What a small helical binder needs to hold a Sphingopyxis protein

The target is the Tat pathway signal sequence domain protein from Sphingopyxis, and the binder is a minibinder of 82 residues.

Target sequence: MFLATLLLAANPVAKVPPPVTTAPRPITCSDDCISPVEAVTYASYLAPKAGIAGTFRMEVKAVGEQKGIYYLNSETDYRDRNCLTIAIPAAVMAELAEGEGLAAAEKRFKGRTIMVRGVAQRVKIAFFDDSGKPTDKYYYQVQIRIGQAAQIGPRVRQRGGFTYDGPASAQP

Starting binder sequence: MIFDQKKLTDEEKIFFLDILYDFLKNHPEIFAETIKERKKEAKEDDDIYYILSVIDELLDKKSTEELLELIEIMREYLRRKQ

Predicted starting complex, target first:
Amino acid sequence: MFLATLLLAANPVAKVPPPVTTAPRPITCSDDCISPVEAVTYASYLAPKAGIAGTFRMEVKAVGEQKGIYYLNSETDYRDRNCLTIAIPAAVMAELAEGEGLAAAEKRFKGRTIMVRGVAQRVKIAFFDDSGKPTDKYYYQVQIRIGQAAQIGPRVRQRGGFTYDGPASAQP
Amino acid sequence: MIFDQKKLTDEEKIFFLDILYDFLKNHPEIFAETIKERKKEAKEDDDIYYILSVIDELLDKKSTEELLELIEIMREYLRRKQ
Repeated sequence: MFLATLLLAANPVAKVPPPVTTAPRPITCSDDCISPVEAVTYASYLAPKAGIAGTFRMEVKAVGEQKGIYYLNSETDYRDRNCLTIAIPAAVMAELAEGEGLAAAEKRFKGRTIMVRGVAQRVKIAFFDDSGKPTDKYYYQVQIRIGQAAQIGPRVRQRGGFTYDGPASAQP
Repeated sequence: MIFDQKKLTDEEKIFFLDILYDFLKNHPEIFAETIKERKKEAKEDDDIYYILSVIDELLDKKSTEELLELIEIMREYLRRKQ
């Protein structure tokens, strides 16, 4: 009964990032932003259970969606061993992108550099057989799961491409 | 590989020290917390625990540069044994 083989990536929402304050502030990092390769390496070897909390900077090379979760990937192939993945629930994506669905998420993020505040955690992703049952085969992925739009910067710009996410003077 | 086995080869120890060196060099402000948390995850008779304990004991006593030098000395010691 002790199942050492792990479940689908679509199920791991066991840990959410710490809540951000109610007053959003810009997400910045100078020279101390954590890169995707660093996030994957450090989460895998230095913090396999707790994860690495911090501010991460990545270029979004691919965007995907599965079962109401959007995934921003630092590599074209999400199975790449160097890939950092940002997992964004649909409700949070609706606050970030103009419009709905994968096309809107791609328009907002693909090809752009973003900063993410959260916890990079290693997860096991099981492979499933033709009957839909998990197999003993798996691979690892490192994910940052966000719960709030304020964890991603910069925000979408209004009237020319951006909504500025700053002090009370910012307008959608 | 997450290095949760009791014994590590010298090559695995060097690889772990390489990661620690890079982490400390690039992200010194979060190094101490990460080391302390990783030590809690390791068992006291694991090789990882020994390495982490040596570093943890010196976090408040040595500068970043001195800790980087320590890690480098540990790596060189292991390389000469091979």

Every structure and every outcome below is computed, not measured: these are in silico predictions of binding, taken from a model's own scoring of the interface.

Does I30L, a mutation on the binder's second helix, give the target a stronger partner than the starting design? Yes, the model predicts a stronger one. I30 sits at the edge of the interface, where it only grazes I34 and A53 of the target, and L30 makes the same light contacts. Both side chains are greasy and of equal size, differing only in where they branch. The likely benefit is a slightly better fit beside two nonpolar target residues, though the contacts themselves don't show it. L30 is carried forward, and the design containing it becomes the parent sequence.

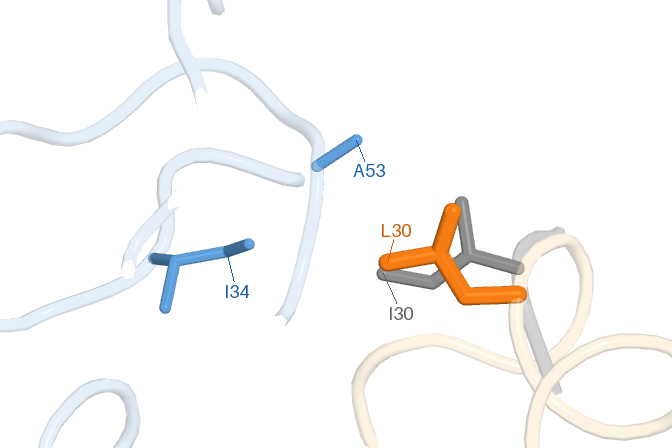
I30L on the binder, with I34 and A53 of the target; the old side chain is gray, the new one orange and the target's residues blue. The close-ups each come from a single predicted structure, whose polar contacts are dashed; the text goes by what most predictions agree on, which may be fewer bonds.

Does N26E/L30F/E41G make the association between binder and target less stable? Yes, much less stable, according to the prediction. In the parent, N26 at the end of helix 1 lies lightly against target E38 and Y42, L30 touches I34 and A53, and E41 on helix 2 packs on P48 and K49 while hydrogen bonding to the backbone of A50. In the variant, the model can no longer place the binder with confidence, so there are no new contacts to read. One plausible contributor is E41G, because glycine has no side chain with which to replace those contacts. N26E also brings a negative charge near E38, which is negative too. The three mutations were made together, so the blame can't be divided. The parent sequence stays as it was.

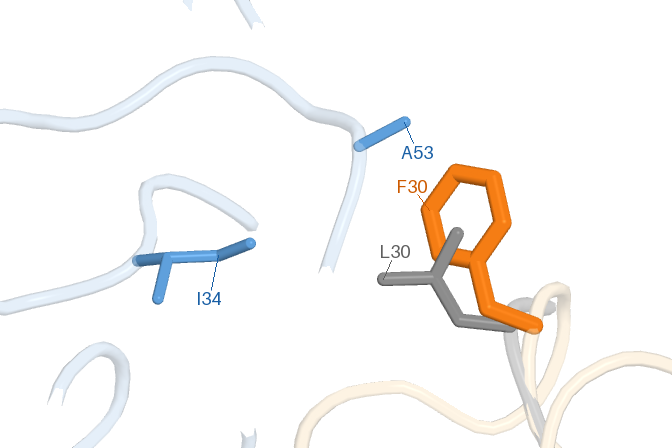
L30F shown on the parent's pose, with I34 and A53 of the target.

What is the net effect on binding when the parent sequence is altered to give H27S? A large net loss, by the model's estimate. H27 sits in the loop between the first two helices and is one of the binder's busiest residues: it packs on D32, I34, E38 and Y42 of the target and hydrogen bonds to E38. With serine there, the predicted complex loses its well-defined arrangement. Serine is polar but much smaller than histidine, so it probably can't fill the same space or reach as many neighbors. H27 is kept.

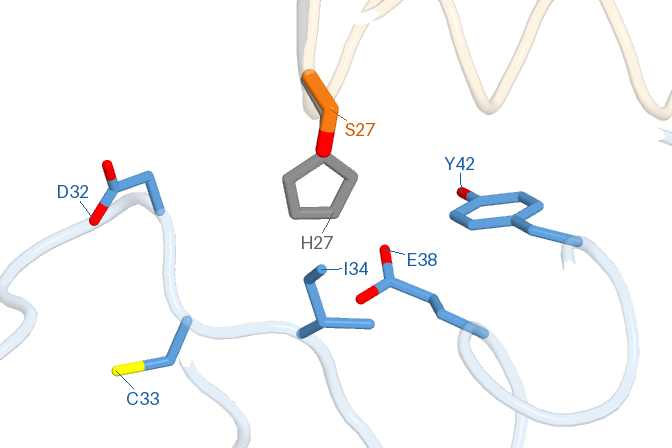
H27S shown on the parent's pose, with D32, C33, I34, E38 and Y42 of the target.

Is D4E, near the start of the binder, enough to make it a stronger partner? No, the prediction is for an equivalent one. D4 has no steady contact with the target. E4, which is longer by one carbon and carries the same negative charge, forms a salt bridge with target R122. The pose also shifts, and M1 now packs on Y45. The new salt bridge is sensible chemistry, yet it brings no predicted gain by itself, perhaps because charged groups must give up water to pair. The variant isn't adopted.

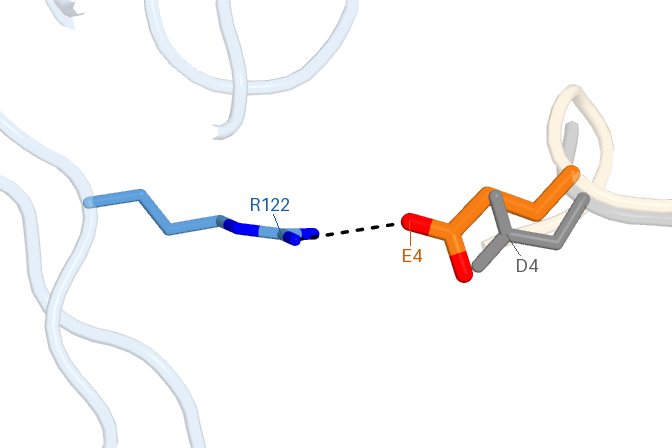
D4E on the binder, with R122 of the target.

Does the same D4E mutation, now joined by two others as D4E/E37Q/Y50Q, leave the association less stable? No, it is predicted to become more stable. E4 again pairs with target R122. On helix 2, E37 had no steady contact, whereas Q37 packs on A50. On helix 3, position 50 has no steady contact before or after. There is a cost as well: E41 loses its packing on P48 and its hydrogen bond to the backbone of A50. Since D4E alone made no real difference, the gain seems to need at least one of the other two mutations, but nothing here shows which. Removing the charge at position 37 may suit the small, nonpolar A50. All three mutations are carried forward into the new parent sequence.

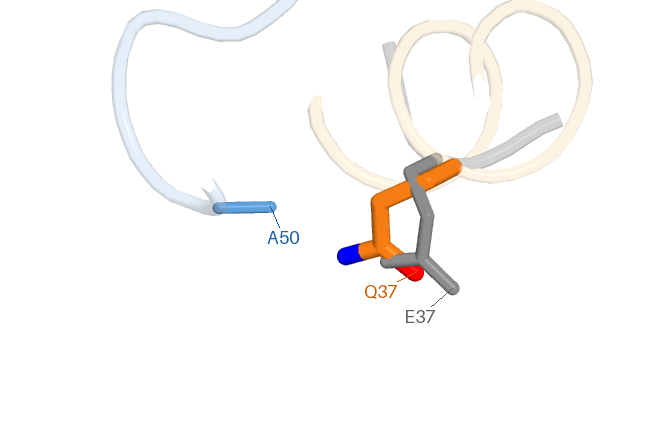
E37Q on the binder, with A50 of the target.

What does L59I, on helix 3, do to binding overall? It has no net effect in the model. Neither L59 nor I59 has a steady contact with the target, and the two side chains are alike in size and greasiness. A mild swap away from the interface would be expected to matter little. The parent sequence keeps L59.

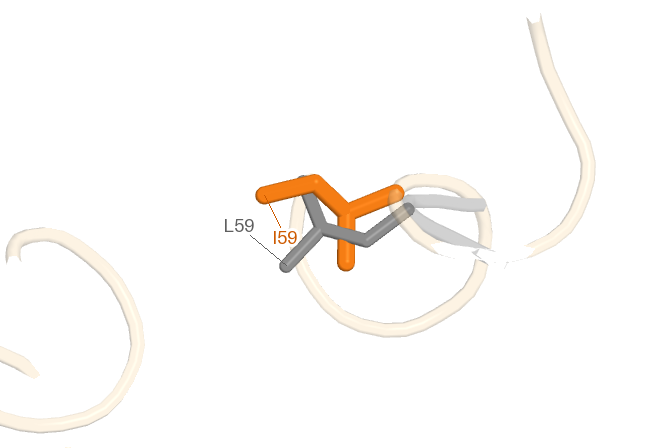
L59I on the binder, with no target residue close enough to be drawn.

Could F15L/D22Y/F23N, all on helix 1, make a stronger partner for the target? No, a far weaker one is predicted. In the parent, F15 packs on target Y45, and F23 packs on Y42 and L46. D22 hydrogen bonds to Y42, although its negative charge sits close to that of E38. The variant has no reliable predicted pose. F23N is a reasonable suspect, since it puts a polar side chain where a greasy one met Y42 and L46, but the three mutations came together and none can be singled out. All three positions revert to the parent's residues.

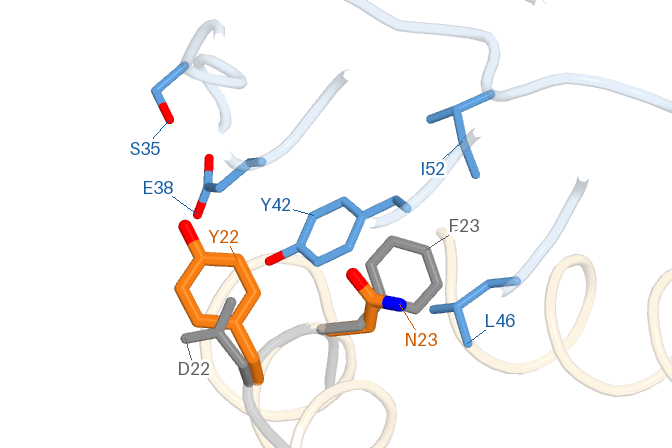
D22Y and F23N shown on the parent's pose, with S35, E38, Y42, L46 and I52 of the target.

Does F23M, a change at one of those same positions, make the association less stable? No, the model expects it to become more stable. M23 packs on target Y42 and L46, just as F23 did, so the list of contacts doesn't explain the improvement. Methionine is still greasy but is more flexible than phenylalanine's rigid ring, which may let it settle better against these two residues. M23 is carried forward, and this variant becomes the parent sequence.

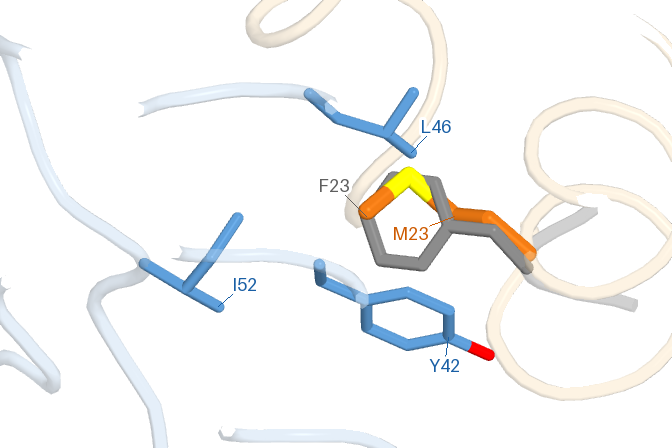
F23M on the binder, with Y42, L46 and I52 of the target.

What is the net effect of D22H, right beside the new methionine? No net effect is predicted. D22 hydrogen bonds to target Y42 while sitting uncomfortably close to the like charge of E38. H22 keeps the hydrogen bond to Y42 and packs on E38 instead of setting a negative charge near it. That looks like an improvement on paper, but the prediction doesn't reward it, and the contacts don't say why. D22 stays.

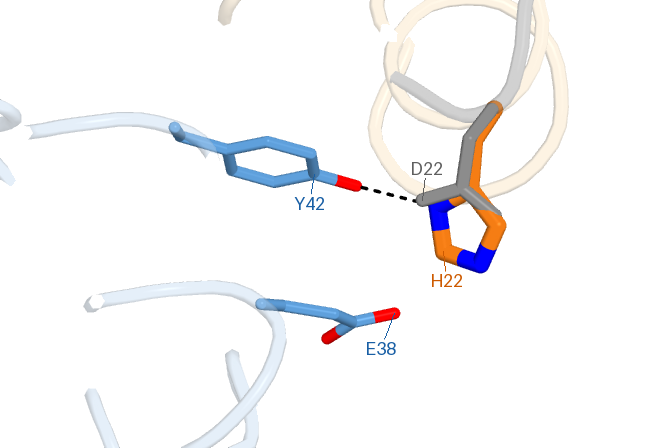
D22H on the binder, with E38 and Y42 of the target.

Does D22I/T34M/E41D give the target a stronger partner than the parent sequence? No, a much weaker one, the model predicts. I22 only grazes target Y42, and the hydrogen bond D22 made there is gone. On helix 2, M34 still packs on L46 as T34 did, and D41 still packs on K49 as E41 did. Elsewhere, N26 gains a hydrogen bond to E38 while H27 stops packing on that residue. The clearest local loss is at position 22, where isoleucine can't hydrogen bond through its side chain. Still, the mutations were tested together, so this remains a suspicion. None is kept.

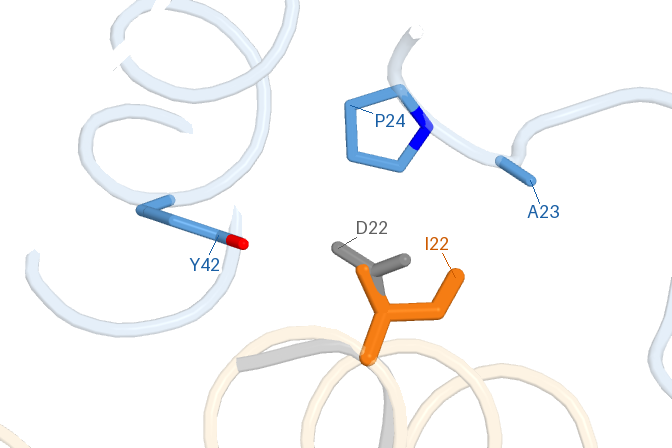
D22I, with the parent binder laid onto the variant's pose and A23, P24 and Y42 of the target drawn.

Is the association less stable with F3M, in the loop that leads into helix 1? No, its predicted stability is about the same. F3 packs on target Y45, and so does M3. M1 also picks up a contact with Y140. Both side chains are large and greasy, which probably explains why the swap is tolerated, and the extra contact brings no visible benefit. The parent sequence keeps F3.

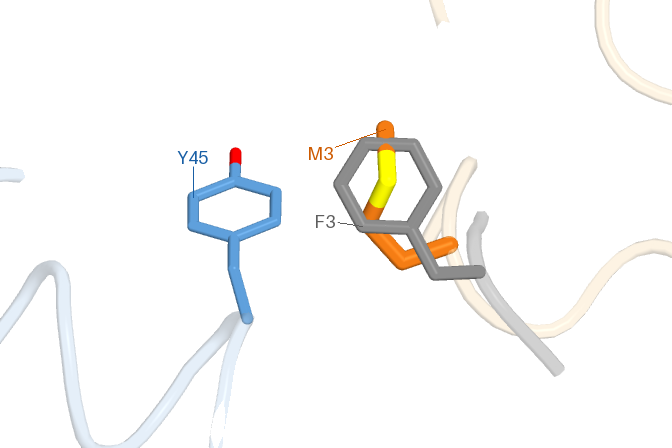
F3M on the binder, with Y45 of the target.

What happens to binding overall with H27Y, which puts a larger ring in the loop between helices 1 and 2? The model gives a net loss, a plain one though not a collapse. In the current parent, H27 hydrogen bonds to both E38 and the backbone of D32, and packs on D32, I34, E38 and Y42. Y27 keeps all of that packing, adds C33, and still hydrogen bonds to E38, but its backbone partner is now C33 instead of D32. Nearby, L30 no longer packs on I34. Tyrosine's extra bulk may be disturbing its surroundings, so that more contacts don't add up to a better fit. H27 stays again.

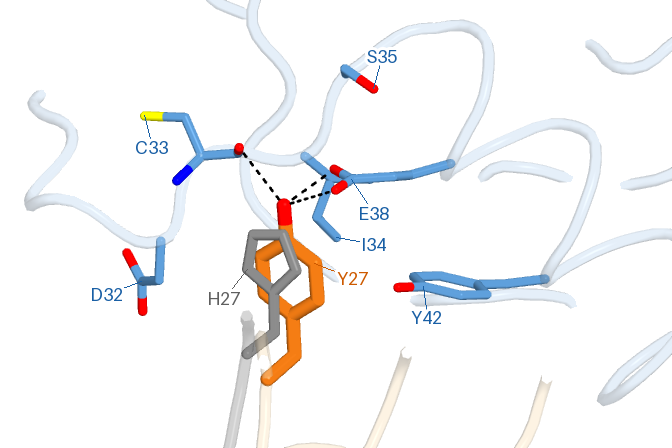
H27Y on the binder, with D32, C33, I34, S35, E38 and Y42 of the target.

Can L20Q/T34D/E41D produce a stronger partner? No, the prediction is for a far weaker one. L20 on helix 1 and T34 on helix 2 both pack on target L46, while E41 packs on K49. The variant has no dependable pose. L20Q and T34D place a polar and a charged side chain against a greasy leucine, a poor match that probably contributes, though the test doesn't separate the three. The parent sequence is unchanged.

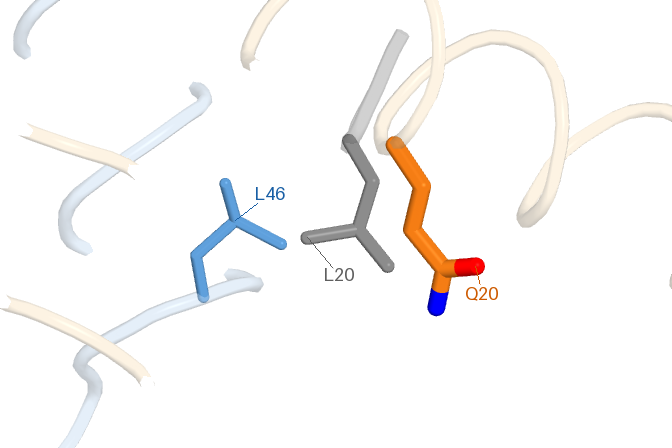
L20Q shown on the parent's pose, with L46 of the target.

Does N26K, at the end of helix 1, weaken the association? No, stability is predicted to be about the same. N26 lies lightly against target E38 and Y42, and K26 forms a salt bridge with E38. The charges are well matched, but as with D4E alone, an added salt bridge doesn't improve the prediction. N26 is retained.

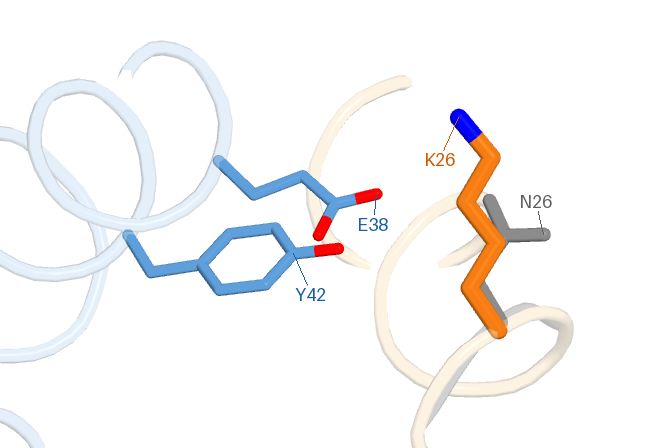
N26K on the binder, with E38 and Y42 of the target.

What is the net effect of R38W, in the middle of the helix 2 contacts? A large net loss in predicted binding. R38 packs on target L46 and P48 and hydrogen bonds to the backbone of Y45. W38 still packs on L46 but loses both P48 and that hydrogen bond, and a new contact between L30 and Y42 doesn't make up for it. Tryptophan offers plenty of greasy surface but not arginine's charge or its several hydrogen-bonding groups, which seem to matter here. R38 remains.

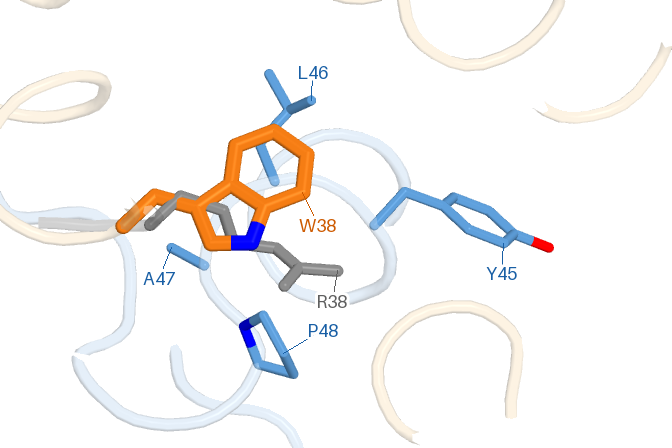
R38W on the binder, with Y45, L46, A47 and P48 of the target.

Would F16H, which swaps one ring for another on helix 1, make a stronger partner? No, a far weaker one is expected from the model. F16 packs on target L46, and with H16 the predicted pose is no longer trustworthy. Histidine is aromatic too, but it is smaller and much more polar, so it is probably a poor substitute against leucine. F16 stays.

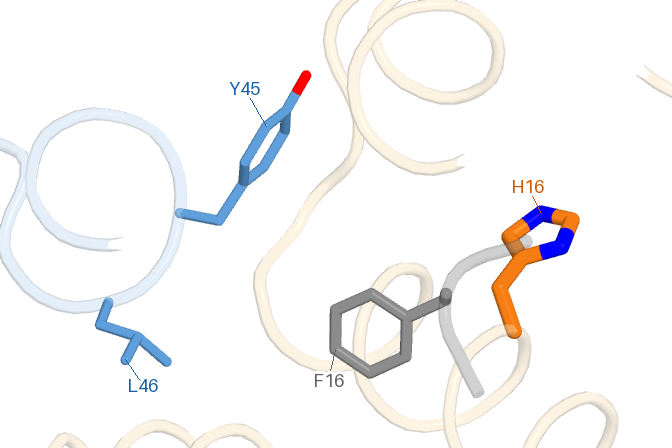
F16H on the binder, with Y45 and L46 of the target.

Does I19V/D22E/M23S, along the same helix, make the association less stable? Yes, far less stable, the model predicts. I19 packs on target T41, Y42, Y45 and L46, M23 packs on Y42 and L46, and D22 hydrogen bonds to Y42. The variant settles into no clear pose. I19V trims a greasy side chain and M23S replaces another with a small polar one, so lost greasy contact is a likely theme, but the share of each mutation is unknown. The parent sequence stands.

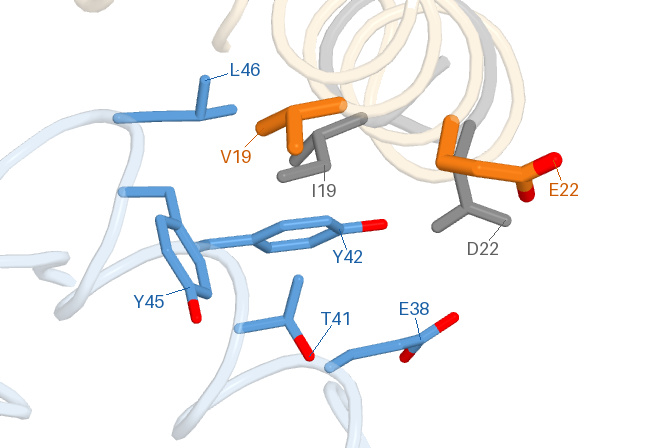
I19V and D22E shown on the parent's pose, with E38, T41, Y42, Y45 and L46 of the target.

The best design overall is therefore the one that F23M produced. It carries I30L, D4E, E37Q, Y50Q and F23M, and it is predicted to bind far better than the starting design.

Final binder sequence: MIFEQKKLTDEEKIFFLDILYDMLKNHPELFAETIKQRKKEAKEDDDIYQILSVIDELLDKKSTEELLELIEIMREYLRRKQ

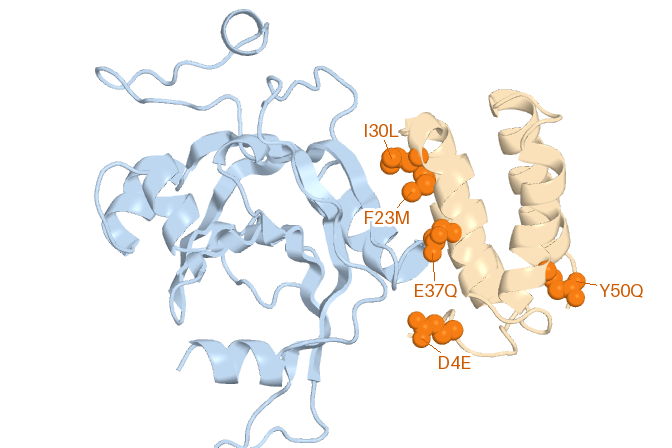
The whole final complex, with the target in pale blue, the binder in pale orange and the side chains that differ from the start as orange spheres.

What does this target want from a binder? The predictions favor a greasy face on helix 1, with F15, F16, I19, L20 and M23 set against the target's Y42, Y45 and L46. Position 16 has the clearest evidence, since histidine fails there on its own. At position 23, methionine is favored over phenylalanine, while asparagine and serine appear only in failed combinations. Position 20 likewise saw glutamine only in company. In the first loop, position 3 accepts either phenylalanine or methionine against Y45.

Two polar positions also look important. Position 27 favors histidine, which can pack and hydrogen bond at once around D32, I34, E38 and Y42; serine is predicted to be much worse and tyrosine moderately worse. Position 38 favors arginine, which reaches the backbone of Y45 while packing on L46 and P48.

Around these, the predictions favor leucine at position 30 and allow some freedom at 22, where aspartate and histidine score alike and both hydrogen bond to Y42. New salt bridges to R122 or E38 seem harmless but aren't a route to improvement by themselves. The main things to avoid are polar side chains facing L46 and the loss of the hydrogen bonds made by H27 and R38.